Researcher: The target is the iron-binding zinc finger CDGSH type domain-containing protein from Patiria miniata.

Target sequence: MAVSDQAKERLCPAVSQYGPANVRDLEPGKKMKWCTCGLSKTQPWCDGAHKGTGFKSLKWIVPEKPQSVYSICMCKHTQNPPFCDATHTNLPAAVEQTQTSCPGRSDHHMRACPKLCTKCGWVPDF

Starting binder: SLERLLKEVIELAKRANPRYLEYIRNLYELYEEYMKDGGQDEQLKQQIMIMARNAKRRIEKQLQ

A model of the two together, with the target as the first chain:
Amino acid sequence: MAVSDQAKERLCPAVSQYGPANVRDLEPGKKMKWCTCGLSKTQPWCDGAHKGTGFKSLKWIVPEKPQSVYSICMCKHTQNPPFCDATHTNLPAAVEQTQTSCPGRSDHHMRACPKLCTKCGWVPDF
Amino acid sequence: SLERLLKEVIELAKRANPRYLEYIRNLYELYEEYMKDGGQDEQLKQQIMIMARNAKRRIEKQLQ
């Protein structure tokens, strides 16, 4: 059993959107899988795009008395997953700085990041 | 009150940088939903409160 997961220490997700998705009419008791990596084509929910990246989807069971609307994180940096906590509000500048100063930045330009750079969340545009 | 807090966040966004109005627009949408339900969804209210307070803190941080 791996007691220390330092190699699995925080992976930096891609931001799919700087602001939540408002989701209504969820079925009580339904298991939802929240995309943690930011790459899903069915945001805010998992479609398997995380495979091979080290990210794992987050399971969430819809309460028996659901909220009338849920604000679900799309920036992937929330401190209360899967719910928006307004982390996205000032995140664009922070993400730009992180990606500009990324230690793996040369790999970005050399196309060494197949799905995303997990150090800074950069997604190849090719 | 929630309404007062939201007004504070709006005014703060306008003073700091009007682009923040884009990033807090969802708060108004959620507040509208909350009011349409007669103000009875306590869990939604708590989410809005958390989001509004955090948005305020994050915008204030940019002013420093």
């Amino acid at each position: 059993m791996a007691v220390s997961d330092q190699a699995k220490e925080r992976l930096c997700p891609a931001v799919s959107q700087y602001g939540p998705a408002n989701v209504r009419d969820l079925e009580p008791g339904k298991k939802m899988k929240w995309c943690t990596c930011g790459l899903s084509k069915t945001q805010p929910w998992c479609d398997g795009a995380h495979k091979g990246t080290g990210f794992k989807s987050l399971k969430w069971i819809v309460p028996e008395k659901p909220q009338s609307v849920y604000s679900i994180c799309m920036c992937k940096h929330t401190q209360n997953p899967p719910f928006c906590d307004a982390t996205h509000t000032n995140l664009p500048a922070a993400v730009e700085q992180t990606q500009t100063s990324c230690p793996g930045r040369s790999d970005h330009h050399m196309r060494a990041c197949p799905k995303l750079c997990t150090k800074c969340g950069w997604v190849p545009d090719f | 009150s929630l309404e007062r807090l939201l007004k504070e966040v709006i005014e703060l966004a306008k003073r700091a940088n009007p682009r923040y109005l884009e990033y807090i627009r969802n708060l108004y949408e959620l507040y509208e939903e909350y009011m349409k339900d007669g103000g009875q969804d306590e869990q939604l209210k708590q989410q809005i409160m958390i989001m509004a307070r955090n948005a305020k803190r994050r915008i204030e941080k940019q002013l420093q």

Modeller: Every structure and every effect on binding here is computed rather than measured.

Researcher: How would the binder fare with Gln47Leu, Asn54Lys and Arg58His in helix 3? The original residues hydrogen-bond to the target: Gln47 to Gln67 and Ser71, Asn54 to Asp85, and Arg58 to Thr87 and Asn90.

Modeller: Far worse than the start, by prediction. No reliable bound arrangement emerges. Replacing so many hydrogen-bonding groups may be responsible, but no single change can be blamed.

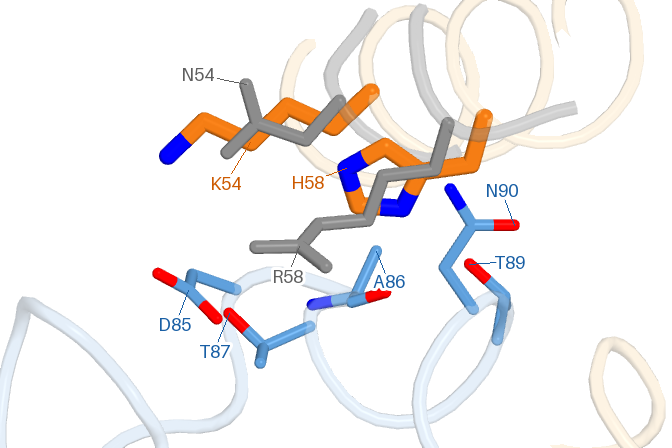
Arg58His and Asn54Lys are shown near target Asp85, Thr87 and Asn90, with old side chains gray, new ones orange and target residues blue. Only one of the repeated predictions is pictured each time, with dashes for its possible hydrogen bonds; the discussion ignores those that don't recur across predictions.

Researcher: Say whether Gln43Tyr with Arg58Val raises binding. In helix 3, Gln43 touches target Gln67, while Arg58 lies against target Thr87, Thr89 and Asn90.

Modeller: It doesn't; predicted binding falls. Tyr43 still meets target Gln67, but Val58 reaches only Asn90. Losing arginine's reach and hydrogen bonds may contribute.

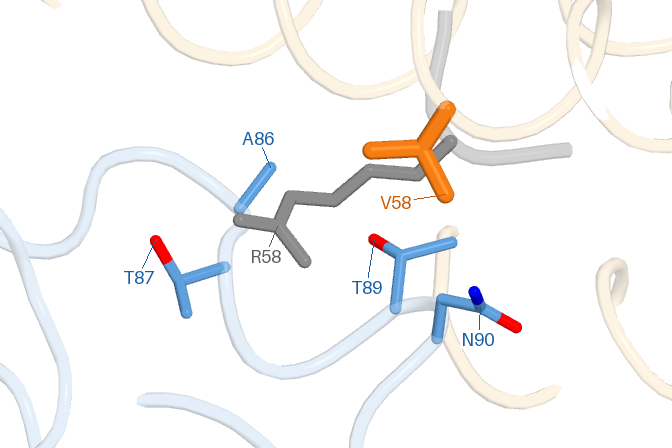
Arg58Val appears beside target Thr87, Thr89 and Asn90.

Researcher: Do Asn17Gly, Tyr23Arg and Glu33Ile tend to improve or spoil binding? Loop residue Asn17 has no lasting contact. In helix 2, Tyr23 meets target Tyr18, His88, Thr89 and Pro92, and Glu33 forms a salt bridge with target Arg24.

Modeller: They improve predicted binding, making this mutant the incumbent. Arg23 leaves target Tyr18 but adds a hydrogen bond to Thr89's backbone, while Ile33 rests against target Val69. Either the bond or the hydrophobic pairing could explain the gain.

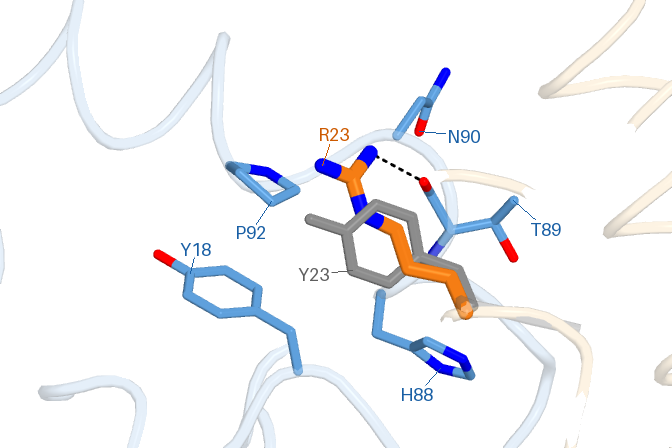
Tyr23Arg is shown with target Tyr18, His88, Thr89 and Pro92.

Researcher: Ile33Val, Ala55Leu and Arg58Ala: keep or toss? Ile33 touches target Val69, Ala55 in helix 3 grazes target Ala86 and Thr89, and Arg58 bonds to target Thr87 and Asn90.

Modeller: Toss; modelled binding worsens. Val33 keeps its partner, and Leu55 and Ala58 meet target Thr89, but arginine's side-chain bonds vanish. Binder Arg23 also loses its bond to target His88, perhaps because leucine crowds that loop.

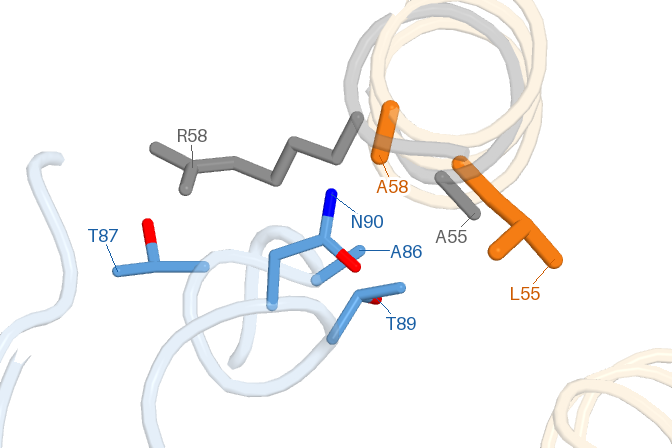
Arg58Ala and Ala55Leu appear near target Ala86, Thr89 and Asn90.

Researcher: How would Arg23Lys with Ile24Ala fare against the incumbent? Arg23 hydrogen-bonds to target His88 and Thr89; its neighbour Ile24 just brushes Thr89.

Modeller: Likely on par. Lys23 touches both target residues without those bonds, and Ala24 makes no stable contact, suggesting the bonds are dispensable.

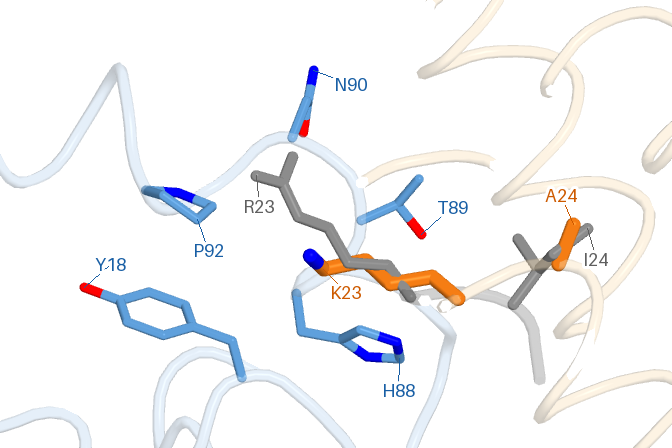
Arg23Lys and Ile24Ala are drawn with target His88 and Thr89.

Researcher: Say whether Asn26Gly with Met51Ile raises binding. Asn26 in helix 2 touches target Pro20; Met51 in helix 3 spans target Ser71, Cys84 and Asp85.

Modeller: It does in the prediction, and this becomes the incumbent. Gly26 makes a backbone hydrogen bond to target Asn22, Ile51 touches only target Cys84, and Arg58 loses its bond to target Thr87. Glycine may allow a closer approach, though the two changes' effects can't be separated.

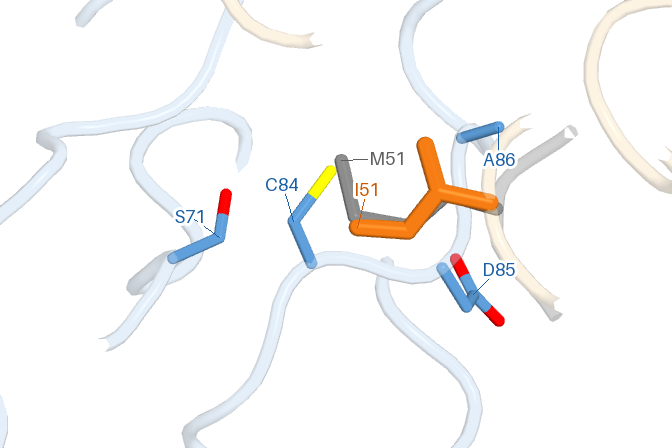
Met51Ile is shown beside target Ser71, Cys84 and Asp85.

Researcher: Would Leu30Phe, Ile33Leu and Ile51Leu improve or spoil binding? Leu30 in helix 2 contacts target Asn22, Val69 and Ser71; Ile33 now meets target Arg24 and Val69; Ile51 meets target Cys84.

Modeller: Neither, the prediction suggests. Phe30 loses target Asn22, Leu33 keeps both partners, and Leu51 adds target Asp85. These hydrophobic replacements seem to do similar work.

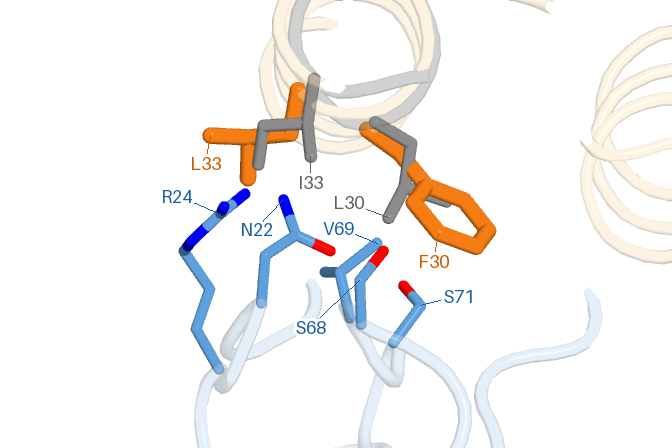
Leu30Phe and Ile33Leu appear with target Arg24, Val69 and Ser71.

Researcher: Leu30Val, Asp37Val and Gln43Asn: keep or toss? Leu30 touches target Asn22, Val69 and Ser71, Asp37 in helix 2 pairs with target Arg24, and Gln43 touches target Gln67.

Modeller: Either; computed binding is about the same, so the incumbent stays. Val30 loses target Ser71, Asn43 keeps its contact, and Val37 trades the salt bridge for contact with target Ser68. That bridge appears replaceable.

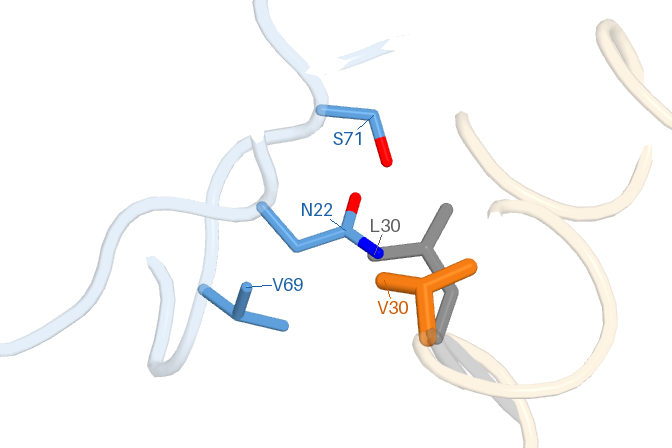
Leu30Val is drawn beside target Asn22, Val69 and Ser71.

Researcher: Were the binder to carry Leu30Met and Leu44Phe, how would it fare? Both leucines lean on target Val69, Leu44 from helix 3.

Modeller: Likely worse than the incumbent. Met30 only skims target Asn22 and Ser71. Phe44 retains target Val69, but binder Ile33 loses both its contacts, suggesting the hydrophobic cluster fits less well.

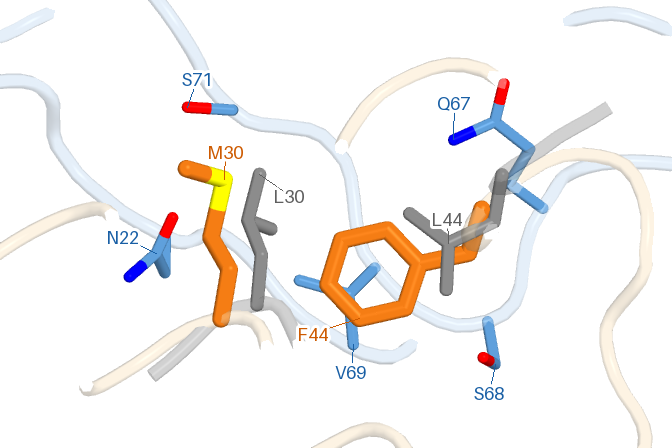
Leu30Met and Leu44Phe are shown with target Asn22, Val69 and Ser71.

Researcher: Say whether Glu29Lys, Ile33Phe and Arg58Leu raise binding. Glu29 in helix 2 grazes target Asn22, Ile33 contacts target Arg24 and Val69, and Arg58 bonds to target Asn90.

Modeller: They don't; predicted binding is flat. Lys29 remains peripheral, Phe33 adds target Ser68, and Leu58 touches target Thr89 and Asn90 without hydrogen bonds. Extra packing may offset the lost bonds.

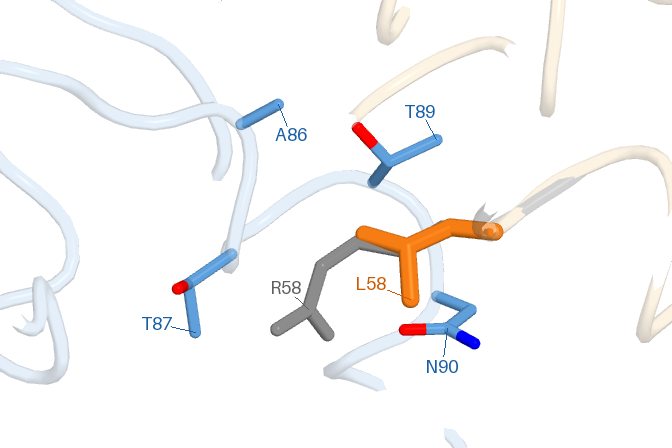
Arg58Leu appears next to target Thr89 and Asn90.

Researcher: Do Arg23Glu and Leu30Arg help or harm? Arg23 engages target His88, Thr89 and Pro92; Leu30 covers target Asn22, Val69 and Ser71.

Modeller: They harm predicted binding severely. Glu23 hydrogen-bonds to target His88, and Arg30 to target Asn22 and Ser71, but Arg30 leaves Val69. The binder's Gly26 bond and Asp37 salt bridge also disappear. Charge in the hydrophobic cluster, charge reversal at 23, or both may be responsible.

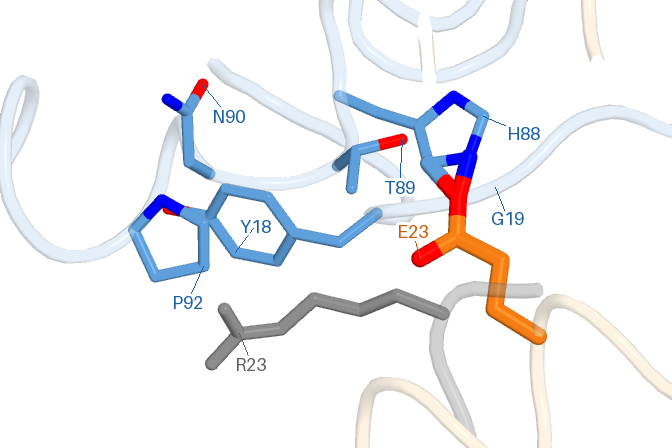
Arg23Glu is shown with target His88, Thr89 and Pro92.

Researcher: Arg23Ala and Leu30Phe, replacing those same residues with those same contacts: keep or toss?

Modeller: Either; expected binding hardly moves. Ala23 keeps the backbone bond to target His88 and touches Thr89, while Phe30 covers target Val69 and Ser71. Position 23 apparently needs no long side chain here.

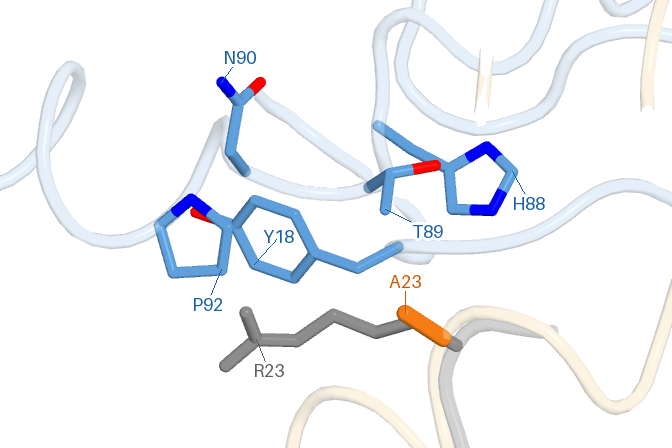
Arg23Ala is drawn near target His88 and Thr89.

Researcher: How would Arg23Pro, Leu44Lys and Gln47Arg compare with the incumbent? Arg23 bonds to target His88 and Thr89, Leu44 touches target Val69, and Gln47 bonds to target Gln67.

Modeller: Likely far worse. Pro23 keeps the His88 bond, but Arg47 finds no steady partner. Lys44 bonds to target Ser68, while binder Asp41 loses its bonds there. Proline may strain helix 2, and lysine's charge may sit poorly against target Val69.

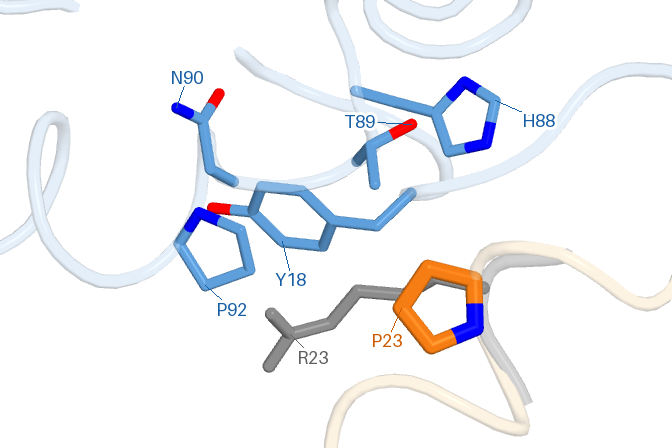
Arg23Pro appears beside target His88 and Thr89.

Researcher: Say whether Ala55Gly with Arg58Lys raises binding. Ala55 brushes target Ala86 and Thr89; Arg58 contacts target Thr87, Thr89 and Asn90.

Modeller: It doesn't; modelled binding is level. Gly55 stays marginal. Lys58 loses the hydrogen bonds but keeps all three neighbours and adds target Ala86, so reach may matter more than bonding.

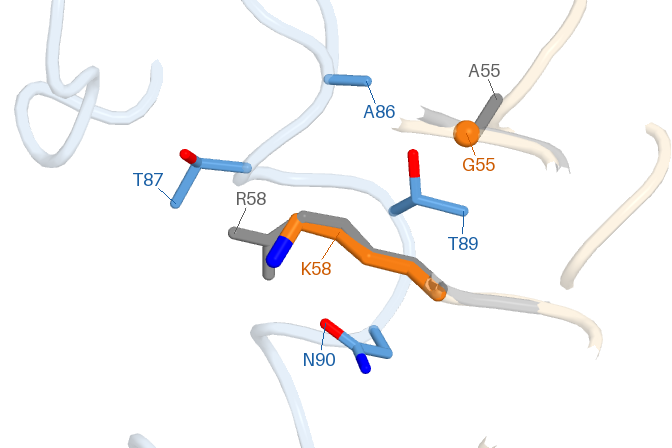
Arg58Lys and Ala55Gly are shown with target Ala86, Thr87, Thr89 and Asn90.

Researcher: Do Leu30Tyr and Ile33Leu tend to improve or spoil binding? Both current residues rest on target Val69.

Modeller: They are predicted to do neither. Leu33 keeps its contacts, and Tyr30 adds target Tyr70 and a hydrogen bond to Gln67. Binder Asp41 loses its bonds to target Ser68, possibly cancelling the gain.

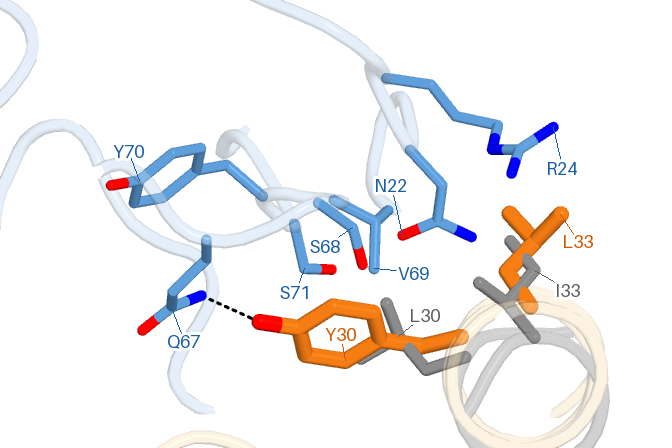
Leu30Tyr and Ile33Leu appear near target Gln67, Val69 and Tyr70.

Researcher: Arg23Tyr, Gln43Asp and Ala55Met: keep or toss? Arg23 bonds to target His88 and Thr89, Gln43 touches target Gln67, and Ala55 skims target Ala86 and Thr89.

Modeller: Toss; predicted binding worsens. Tyr23 regains target Tyr18 but loses the Thr89 bond, Asp43 keeps its contact, and Met55 meets target Ala86. Binder Tyr20 and Arg58 each lose an interaction with target Asn90, so bulk at 55 may displace that loop.

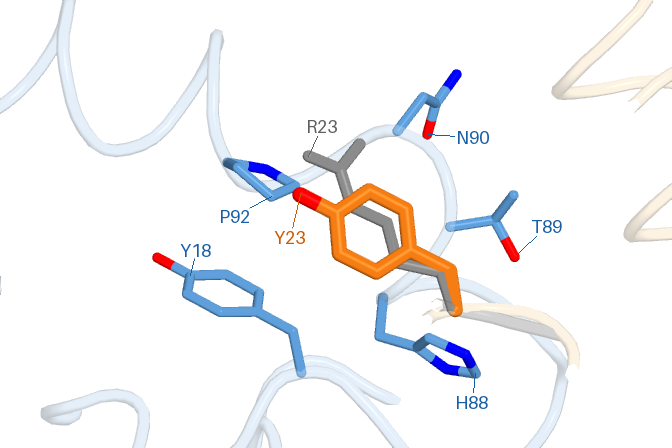
Arg23Tyr is drawn with target Tyr18, His88 and Thr89.

Researcher: How would the binder fare with Leu44Phe and Ala55Pro? Leu44 contacts target Val69, and Ala55 lightly touches target Ala86 and Thr89.

Modeller: Likely far worse than the incumbent. Phe44 keeps its partner and Pro55 grazes target Ala86, but binder Tyr20 leaves target Thr89 and Asn90, and Arg23 loses its bond to target His88. Proline plausibly distorts helix 3, though Phe44 also appears in an earlier losing mutant.

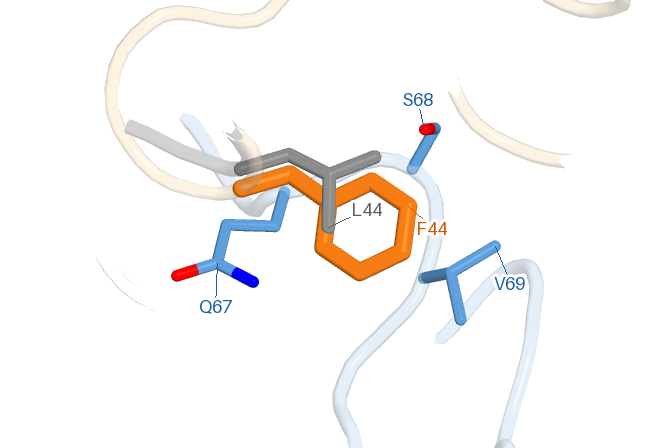
Leu44Phe is shown beside target Gln67, Ser68 and Val69.

Researcher: Say whether Leu30Ala with Asp41Tyr raises binding. Leu30 touches target Asn22, Val69 and Ser71; Asp41, in a binder loop, hydrogen-bonds to target Ser68.

Modeller: It doesn't; computed binding is flat. Ala30 scarcely reaches the target, while Tyr41 lies against target Gln67 and Ser68. The ring's packing may compensate for what is lost.

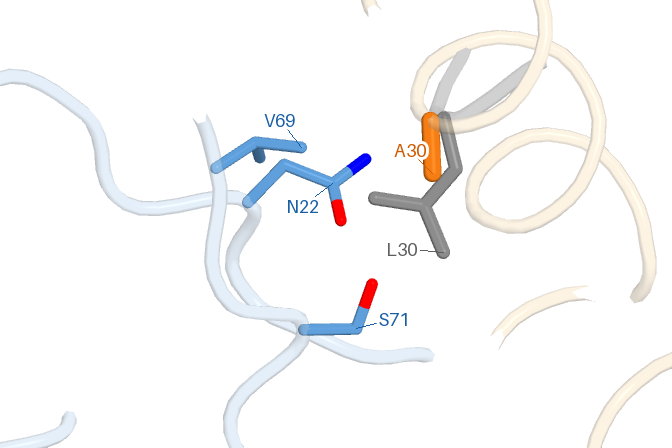
Leu30Ala appears with target Asn22, Val69 and Ser71.

Researcher: Would Asp37Glu, Asp41Glu and Asn54His improve or spoil binding? The current residues pair with target Arg24, Ser68 and the Asp85 backbone, respectively.

Modeller: Neither, by prediction. Each replacement preserves its salt bridge or hydrogen bonding, which probably explains the tie.

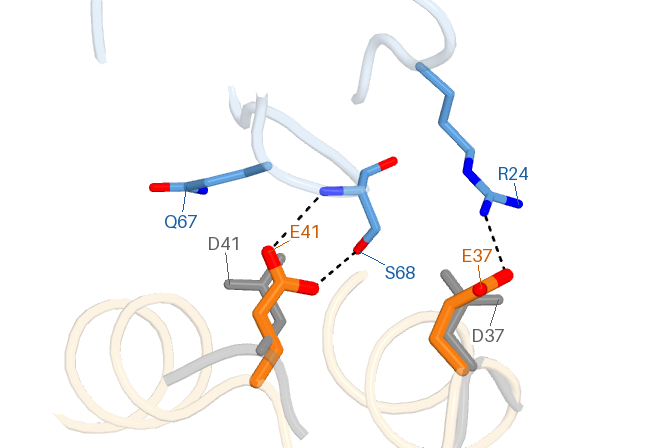
Asp41Glu and Asp37Glu are drawn near target Arg24, Gln67 and Ser68.

Researcher: Which design is best overall?

Modeller: The incumbent, carrying Asn17Gly, Tyr23Arg, Asn26Gly, Glu33Ile and Met51Ile. It is predicted to bind better than the start, with a confidently modelled interface.

Final sequence: SLERLLKEVIELAKRAGPRYLERIRGLYELYEIYMKDGGQDEQLKQQIMIIARNAKRRIEKQLQ

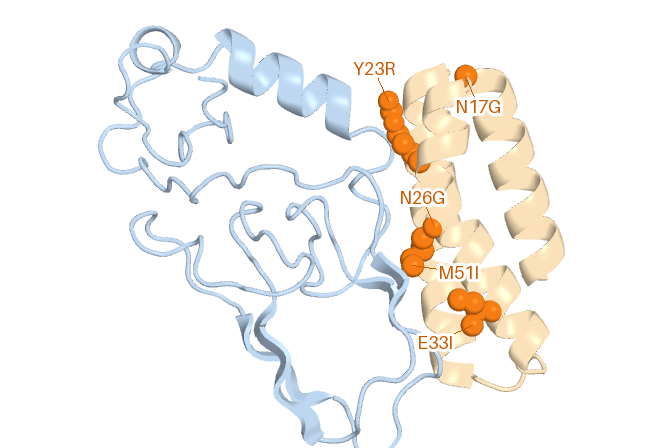
The final complex shows the target in pale blue, the binder in pale orange and the side chains that differ from the start as orange spheres.

Researcher: What does this target want from a binder?

Modeller: The predictions favor hydrophobic side chains around target Val69, supplied by binder Leu30, Ile33 and Leu44. Position 30 accepts sizes from alanine to tyrosine in the combinations tried. Binder Gly26 and Ile51, facing target Asn22 and Cys84, are favored as a pair.

The target loop from Thr87 to Pro92 is held by binder Tyr20, Arg23, Arg58 and Ile59. Arginine suits 23, though mutants with lysine or alanine tie. Position 58 seems to need the reach of arginine, lysine or leucine, and 55 does best small. The binder's polar contacts at 37 and 41 look replaceable, whereas both mutants replacing Gln47 fare far worse.

The predictions discourage helix prolines, charge at 30 or 44, Glu23, Met30, Phe44, bulk at 55 and short side chains at 58. Each comes with other changes, so these warnings are inferences.